User: A methionine sits among acidic and hydrophobic side chains at a mostly helical site on the Drosophila TsetseEP domain-containing protein. How does this nanobody meet it?

Target: MWRLVLLLSILQSAYTNPITPCEKLHTVMVLEITAFTKKALNEGVELLQRVIDNAELLELSDIDRIMLEQFAEFIESRRHAVDSEELSDLLEELVELLDLEDVSQELDECENPVAKLLRQYGFDTFEKNLEKQLRTFIERTEYHVEAYLKRQYAKDSEMPTWFTEFQKENDIERKYLMFLEVLENIDC

Starting nanobody: QVQLVESGGGLVQAGASLRLSCAASGSSVNSRNGYMGWYRQAPGKQRELVAAIRSRGRYTNYADSVKGRFTISRDRAKNMVYLQMNSLKPEDTAVYYCNFVDLRVFSRGQSWGQGTQVTVSS

In silico complex, binder last:
Amino acid sequence: MWRLVLLLSILQSAYTNPITPCEKLHTVMVLEITAFTKKALNEGVELLQRVIDNAELLELSDIDRIMLEQFAEFIESRRHAVDSEELSDLLEELVELLDLEDVSQELDECENPVAKLLRQYGFDTFEKNLEKQLRTFIERTEYHVEAYLKRQYAKDSEMPTWFTEFQKENDIERKYLMFLEVLENIDC
Amino acid sequence: QVQLVESGGGLVQAGASLRLSCAASGSSVNSRNGYMGWYRQAPGKQRELVAAIRSRGRYTNYADSVKGRFTISRDRAKNMVYLQMNSLKPEDTAVYYCNFVDLRVFSRGQSWGQGTQVTVSS
């Protein structure tokens, strides 16, 4: 409720006060990355929590206990994260923790009960949903940036050059990182 | 696939200081979900955690028996982890082991060094 009210206040200000097209684009980019990141993190936290909840009946090795402690600490970090940079850093941490970039010569060992619980409690669905959400986010970003550039005749912006490189990039994870970089460097 | 080499152990008198070093090499040492630590094992006792530091750098954990005396730190550029041991006591006598745990769930692994002896005489 309170955070929705803050978001609505920002959007209402854009309606009633003149803002530059650059400031409007920046606001949309922040809203898009924040929405994507929160959804991905919340689904990840739910998955990790299901694993923790169902692990207490298992005989766990020391490394399995350390991994579950890491999951619990991640869940706590999500609870306290507020701004888009914190949320994006947490998402990158989650991606690495769950090995979503898959360097692949992976152990298919019976001795990894945490991985088995992850698969049992929705890892494949989470992974597919994350990729779909990332692709949707990229498509929405391209739409908004393209619309902005069609309306802007300013030639001294880095945005047209950046957008050309963004469209050439085929790796959605690299596109995500390119977005984070331009968002940090955008100057209105 | 992390390899760990400890150094800096030795014989010292009670109240002295030592600095242990752990050189880490391998593909996973800078993982954001990595965990590095120092464990020790005294004669006739089980191996116990002394200090740990996470790759994200905001979290350190110490055994109660060493709080205020020992400090763990990391130099990511050199792939080094250090344990500064001050105000050493005879009960700190043990073999000290460097440890790395890769917490990436499908790539998880644990590596140990060979250990370095610390002996504190009264």

Reply: The binder's CDR3 reaches that methionine, target M67, with L103, V105 and R108, while arginines in CDR1 and CDR2 pair with target glutamates. Numbering is sequential along each chain, not by an antibody scheme. All structures and outcomes here are computed, so they are plausible guesses rather than measurements.

User: Each step is compared with the incumbent, the best design so far. What do binder edits F106→E and S107→N do?

Reply: F106 lies against target D99, A115, R119 and F123, and S107 hydrogen-bonds to D99. The predicted loss is large, and no reliable pose emerges. A carboxylate probably suits neither the hydrophobic patch nor nearby D99, though either edit could be responsible.

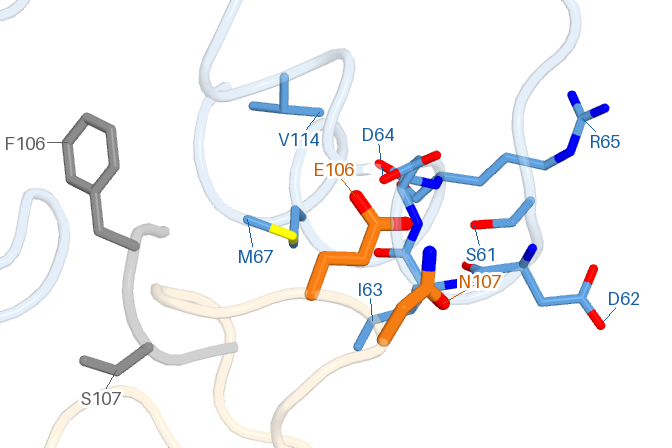
F106→E and S107→N overlaid on the earlier pose near target I63, D64 and M67, with old side chains gray, new ones orange and target residues blue. These views use one predicted model apiece and draw its polar contacts as dashes; the text goes by what most predictions agree on, which may be fewer bonds.

User: What about V105→Q with Q110→Y?

Reply: V105 nestles against target M67, A115 and L118, its backbone hydrogen-bonding to L97 and N112; binder Q110 grazes target I63. The modelled interaction gets much weaker, with no dependable placement. Burying a polar amide at 105 may be costly.

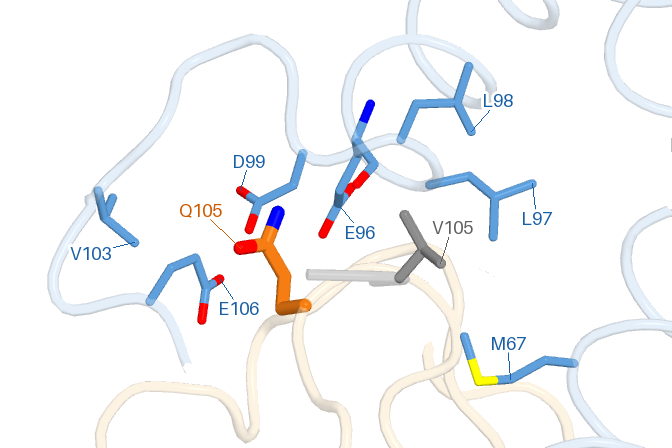
V105→Q overlaid on the earlier pose near target M67, L97 and L98.

User: And N33→I with R108→F?

Reply: N33 hydrogen-bonds to target E93's backbone and touches L97. R108 meets target I63, M67, E111 and N112 and forms a salt bridge with D64. The calculation strongly disfavors the pair and leaves the pose uncertain. Neither new side chain can make the old polar bonds, which may matter.

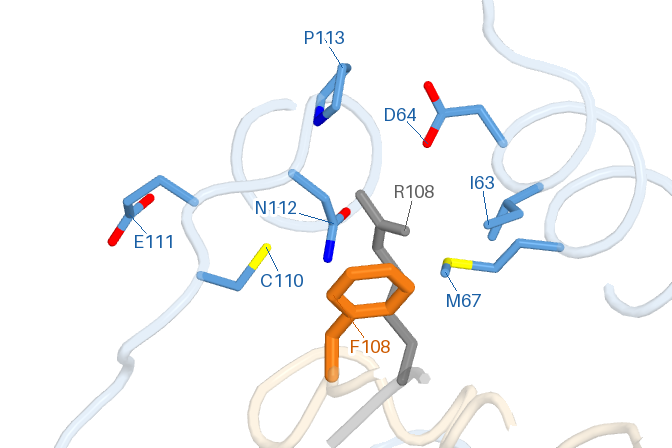
R108→F near target I63, D64, M67 and N112.

User: How do R54→H and R104→Y fare?

Reply: R54 touches target Q70 and pairs with E73, while R104 rests on target E96. This variant is far inferior by the score. With no trustworthy pose, losing positive charge beside an acidic surface is only a possible explanation.

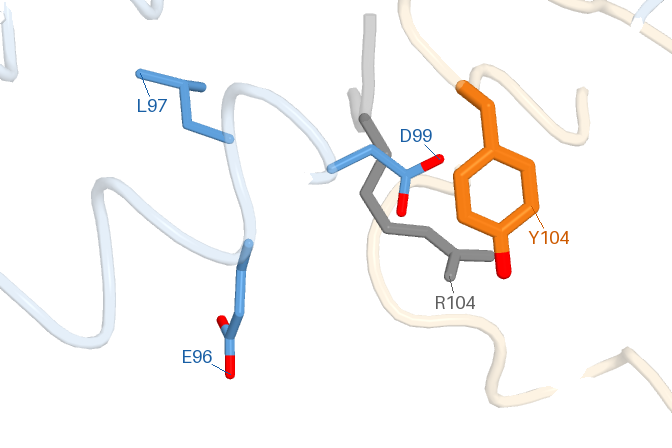
R104→Y near target E96, L97 and D99.

User: What happens with N33→H and F106→L?

Reply: N33 contacts target E93 and L97, and F106 covers the target's A115 and F123 patch. A large predicted loss follows. The binder has no settled placement, so contacts cannot explain it.

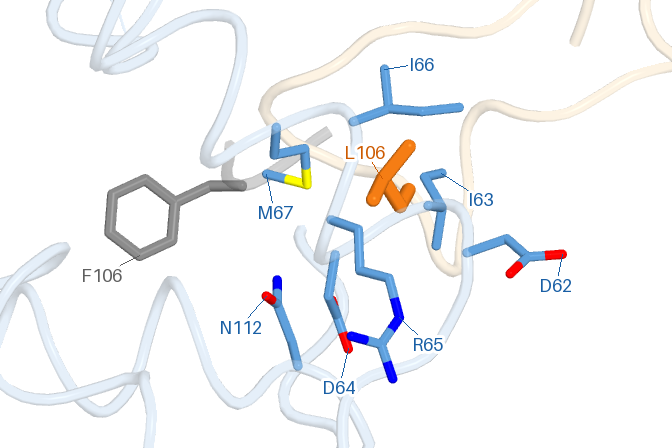
F106→L overlaid on the earlier pose near target I63, M67 and N112.

User: And V105→L with S107→N?

Reply: V105 sits among target M67, A115 and L118, and S107 bonds to target D99. The modelled interaction gets weaker, and the pose is unresolved. The larger side chains might crowd this stretch. The starting design remains the incumbent.

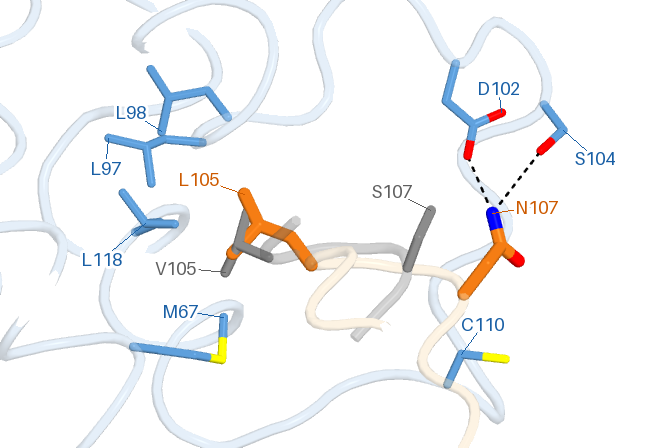
V105→L and S107→N near target M67, L97, L98 and L118.

User: What about G57→N and Y59→K in CDR2?

Reply: G57 has no consistent contact, and Y59 only brushes target E73. The calculation favors this pair, which joins the incumbent. N57 hydrogen-bonds to target E73, and K59 and R54 form salt bridges with target E69, although R32 loses target E92. An added donor and positive charge plausibly complement these glutamates.

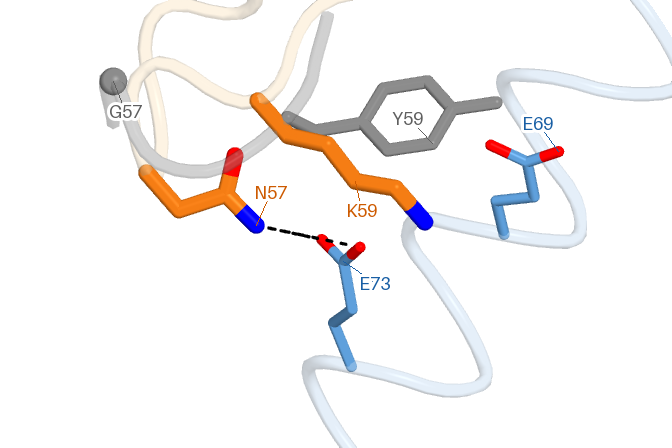
G57→N and Y59→K near target E69 and E73, with the old binder overlaid on the new pose.

User: From there, N33→Y with V105→I?

Reply: N33 now hydrogen-bonds to target Q70, E96 and the E93 backbone; V105 occupies a target pocket including M67, F71 and L118. The result is inferior by the score. Y33 keeps only the backbone bond, and I105 gains target L98 but loses F71. Isoleucine may fit less well, but its effect is not isolated.

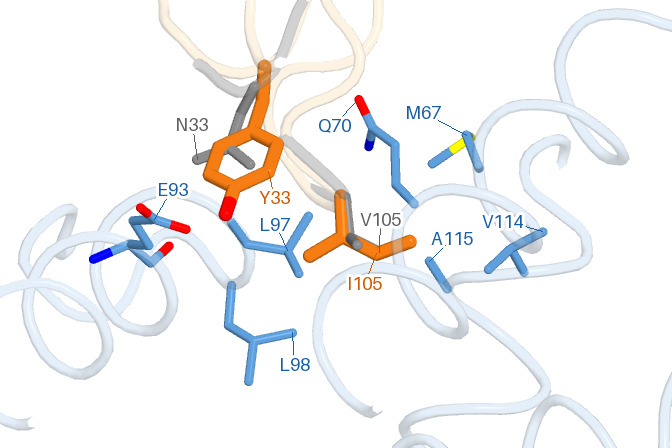
N33→Y and V105→I near target M67, Q70, E93 and L98.

User: What do R56→K and F106→D do?

Reply: R56 touches target Q70, F74 and S77 and pairs with E93; F106 spans the target patch around A115, L118 and F123. The predicted loss is large. In a different pose, K56 pairs with target D99 and D106 merely skims target E111. As with glutamate, an acid at 106 seems poorly matched to that patch.

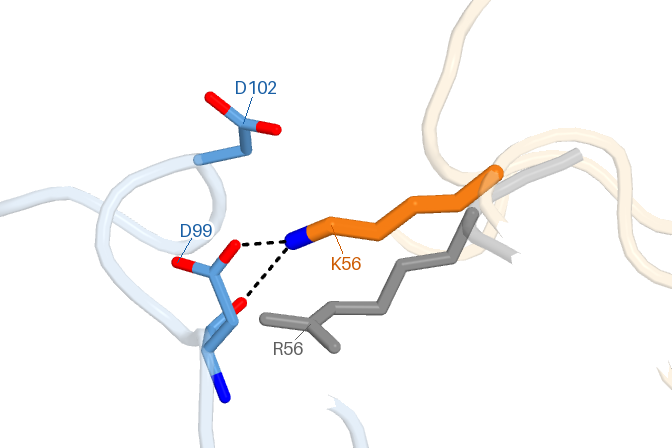
R56→K near target D99 and D102, with the old binder overlaid on the new pose.

User: And N33→F alone?

Reply: N33 bonds to target Q70, E93 and E96 and touches L97. The designs are about level by the score, so the incumbent stays. F33 lies against the same residues, suggesting that ring contact roughly repays the lost hydrogen bonds.

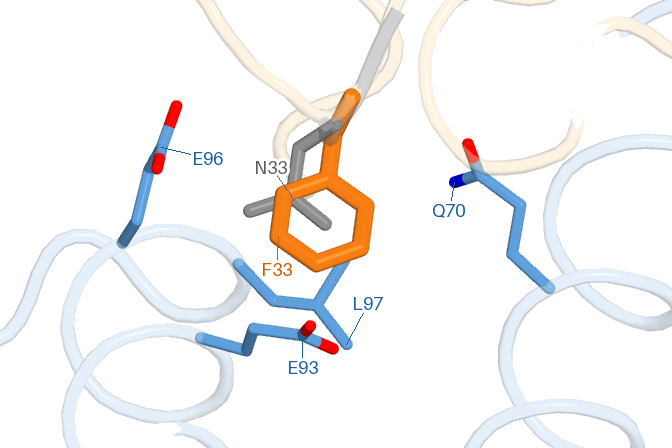
N33→F near target Q70, E93, E96 and L97.

User: What about V105→P?

Reply: V105 fills the hydrophobic pocket, with backbone hydrogen bonds to target L97 and N112. The modelled interaction gets stronger, and proline is carried forward. P105 touches target M67, L98 and L118 and keeps the N112 bond but, lacking an amide hydrogen, loses the L97 bond. Its ring may hold CDR3 in a suitable shape.

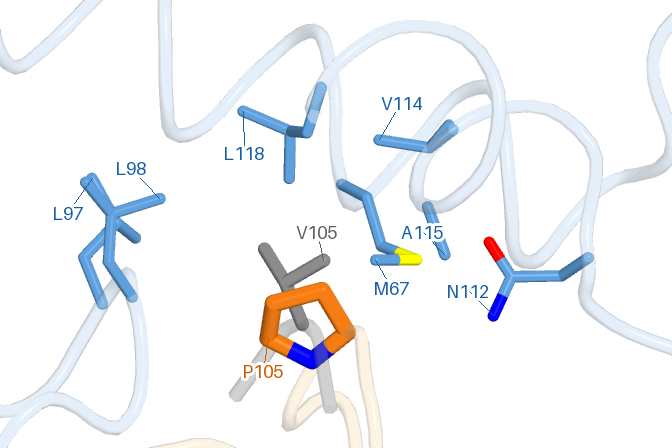
V105→P near target M67, L97, L98, N112 and L118.

User: What does the reversal K59→Y do?

Reply: K59 now forms its salt bridge with target E73. The calculation disfavors the reversal, so lysine stays. Y59 finds no lasting contact, and this single edit suggests that the charge pairing is useful.

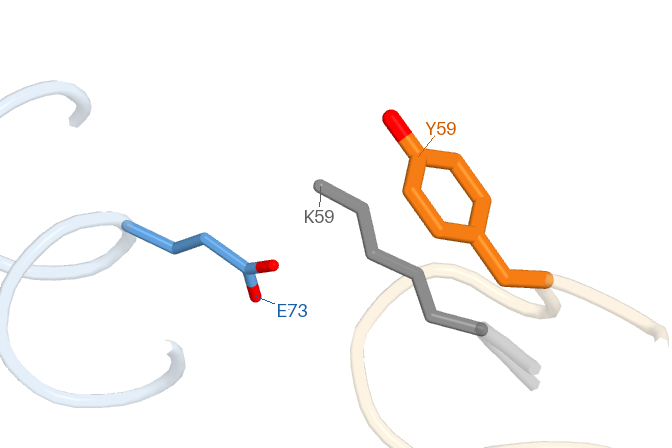
K59→Y near target E73.

User: And N33→F together with Y35→L?

Reply: N33 now bonds to target Q70 and the E96 and L97 backbones; Y35 touches target I66. This pair is superior by the score and enters the incumbent. F33 spreads across target Q70, E93, E96 and L97, and L35 keeps target I66. Binder L103 gains target I66 and a backbone hydrogen bond to Q70. Since phenylalanine alone made little difference earlier, the smaller L35 or the presence of P105 may help the loops settle.

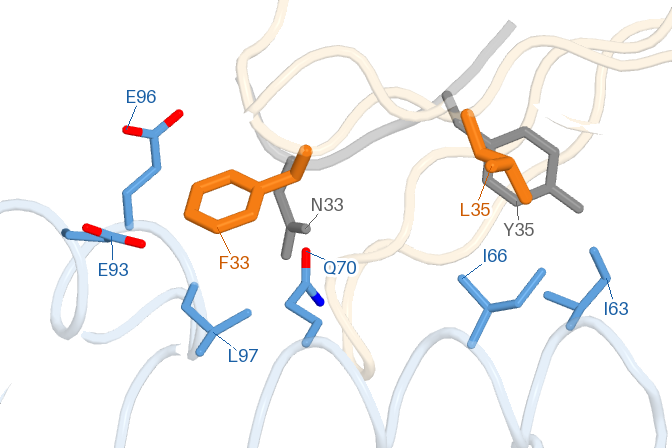
N33→F and Y35→L near target I66, Q70, E93 and L97.

User: How about L103→Y with P105→V?

Reply: L103 contacts target I66, M67 and Q70, while P105 now sits against target F71, V114, A115 and L118. The modelled interaction gets much weaker. Yet Y103 keeps the same neighbors, and V105 regains the backbone bond to target L97. The contacts explain little; lost loop rigidity or tyrosine's bulk may be responsible.

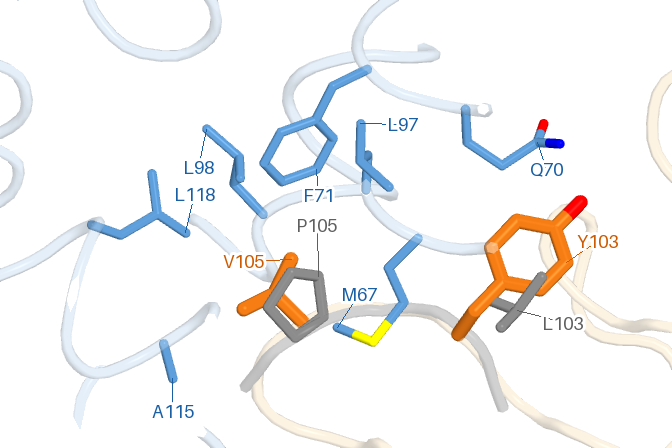
L103→Y and P105→V near target M67, Q70, F71 and L97.

User: And F33→L with R104→W?

Reply: F33 covers target Q70, E93, E96 and L97; R104 touches target E96 and L97 and pairs with D99. The calculation strongly disfavors these edits. L33 reaches only target L97, and W104 touches target E96 and D99 without a salt bridge. Reduced coverage and lost charge could both contribute.

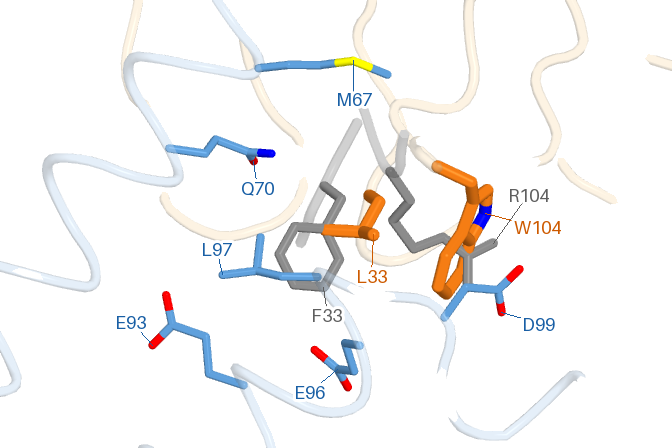
F33→L and R104→W near target Q70, E96, L97 and D99.

User: What about F106→L with R108→Y?

Reply: F106 contacts target L98, A115, L118, R119 and F123; R108 touches target I63, M67 and N112 and pairs with D64. There is no clear predicted gain or loss, and the incumbent stays. L106 meets target Q105, A115 and F123, while Y108 keeps target I63 and M67. Hydrophobic contact apparently suffices here, so the earlier losses involving F106→L or R108→F may reflect their partner edits at 33 or the different background.

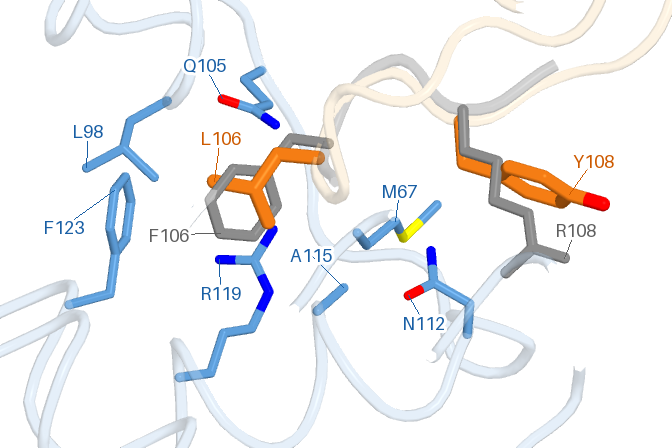
F106→L and R108→Y near target M67, N112, A115 and F123.

User: And R54→Y?

Reply: R54 touches target I66 and pairs with E73. The modelled interaction is essentially unchanged, so arginine stays. Y54 lies against target I66 and Q70, perhaps offsetting the lost salt bridge while binder N57 and K59 still engage target E73.

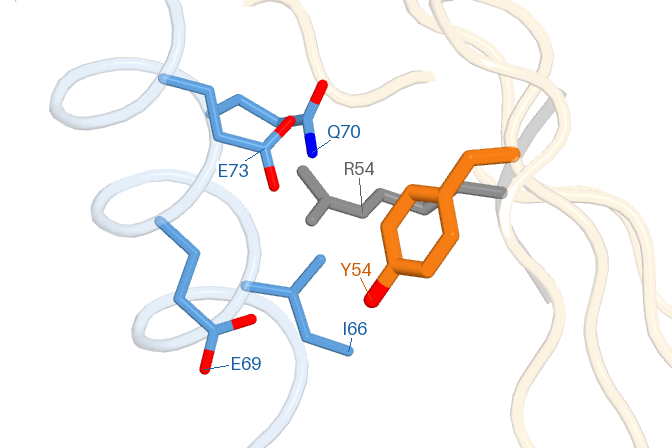
R54→Y near target I66, E69, Q70 and E73.

User: What about F33→N with P105→V?

Reply: F33 lies across target Q70, E93, E96 and L97, and P105 occupies the pocket by target F71 and L118. The variant is far inferior by the score. N33 only grazes target E96 and L97, V105 stays in the pocket, and L103 loses target I66 and Q70. The phenylalanine and proline may together support the arrangement of the loops.

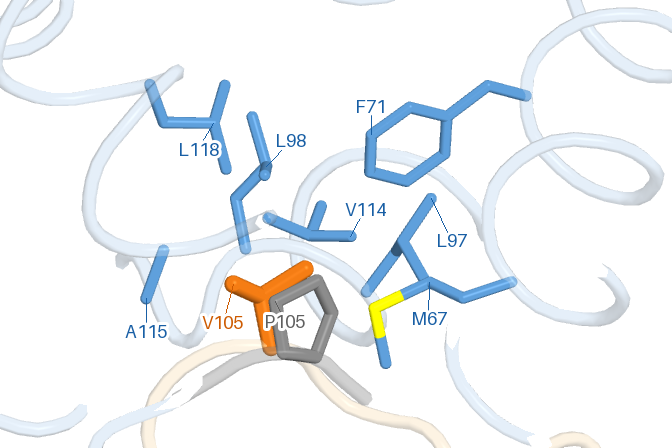
P105→V near target M67, F71, A115 and L118.

User: Which design comes out best overall, and what does this target want?

Reply: The incumbent, carrying N33→F, Y35→L, G57→N, Y59→K and V105→P, is far superior to the start by the score, and its interface is confidently predicted.

Its sequence is: QVQLVESGGGLVQAGASLRLSCAASGSSVNSRFGLMGWYRQAPGKQRELVAAIRSRNRKTNYADSVKGRFTISRDRAKNMVYLQMNSLKPEDTAVYYCNFVDLRPFSRGQSWGQGTQVTVSS

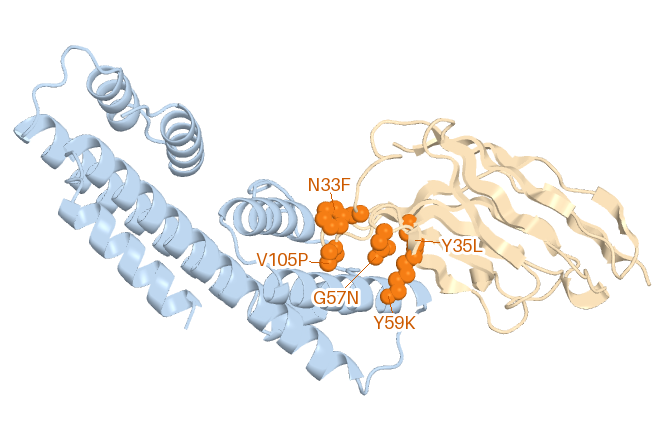
The whole final complex, with the target pale blue, the binder pale orange and side chains that differ from the start as orange spheres.

The predictions favor a hydrophobic center bordered by positive charges and hydrogen-bond donors. In CDR3, that means L103 against target I66 and M67, proline at 105 beside target F71 and L118, and a hydrophobic residue at 106 by target A115 and F123. In CDR1, they favor F33 across target Q70 and L97, combined with L35 at target I66.

Around that center, binder N57 and K59 meet target E73, while binder R32, R56 and R104 pair with target E96, E93 and D99, respectively. Lysine at 59 has the most direct support. Not every salt bridge appears necessary, since tyrosine is tolerated at 54, and at 108 alongside L106.

The predictions argue against acids at 106, against glutamine, leucine or isoleucine at 105, and against aromatic replacements at 103 or 104, although each of those warnings comes from paired edits.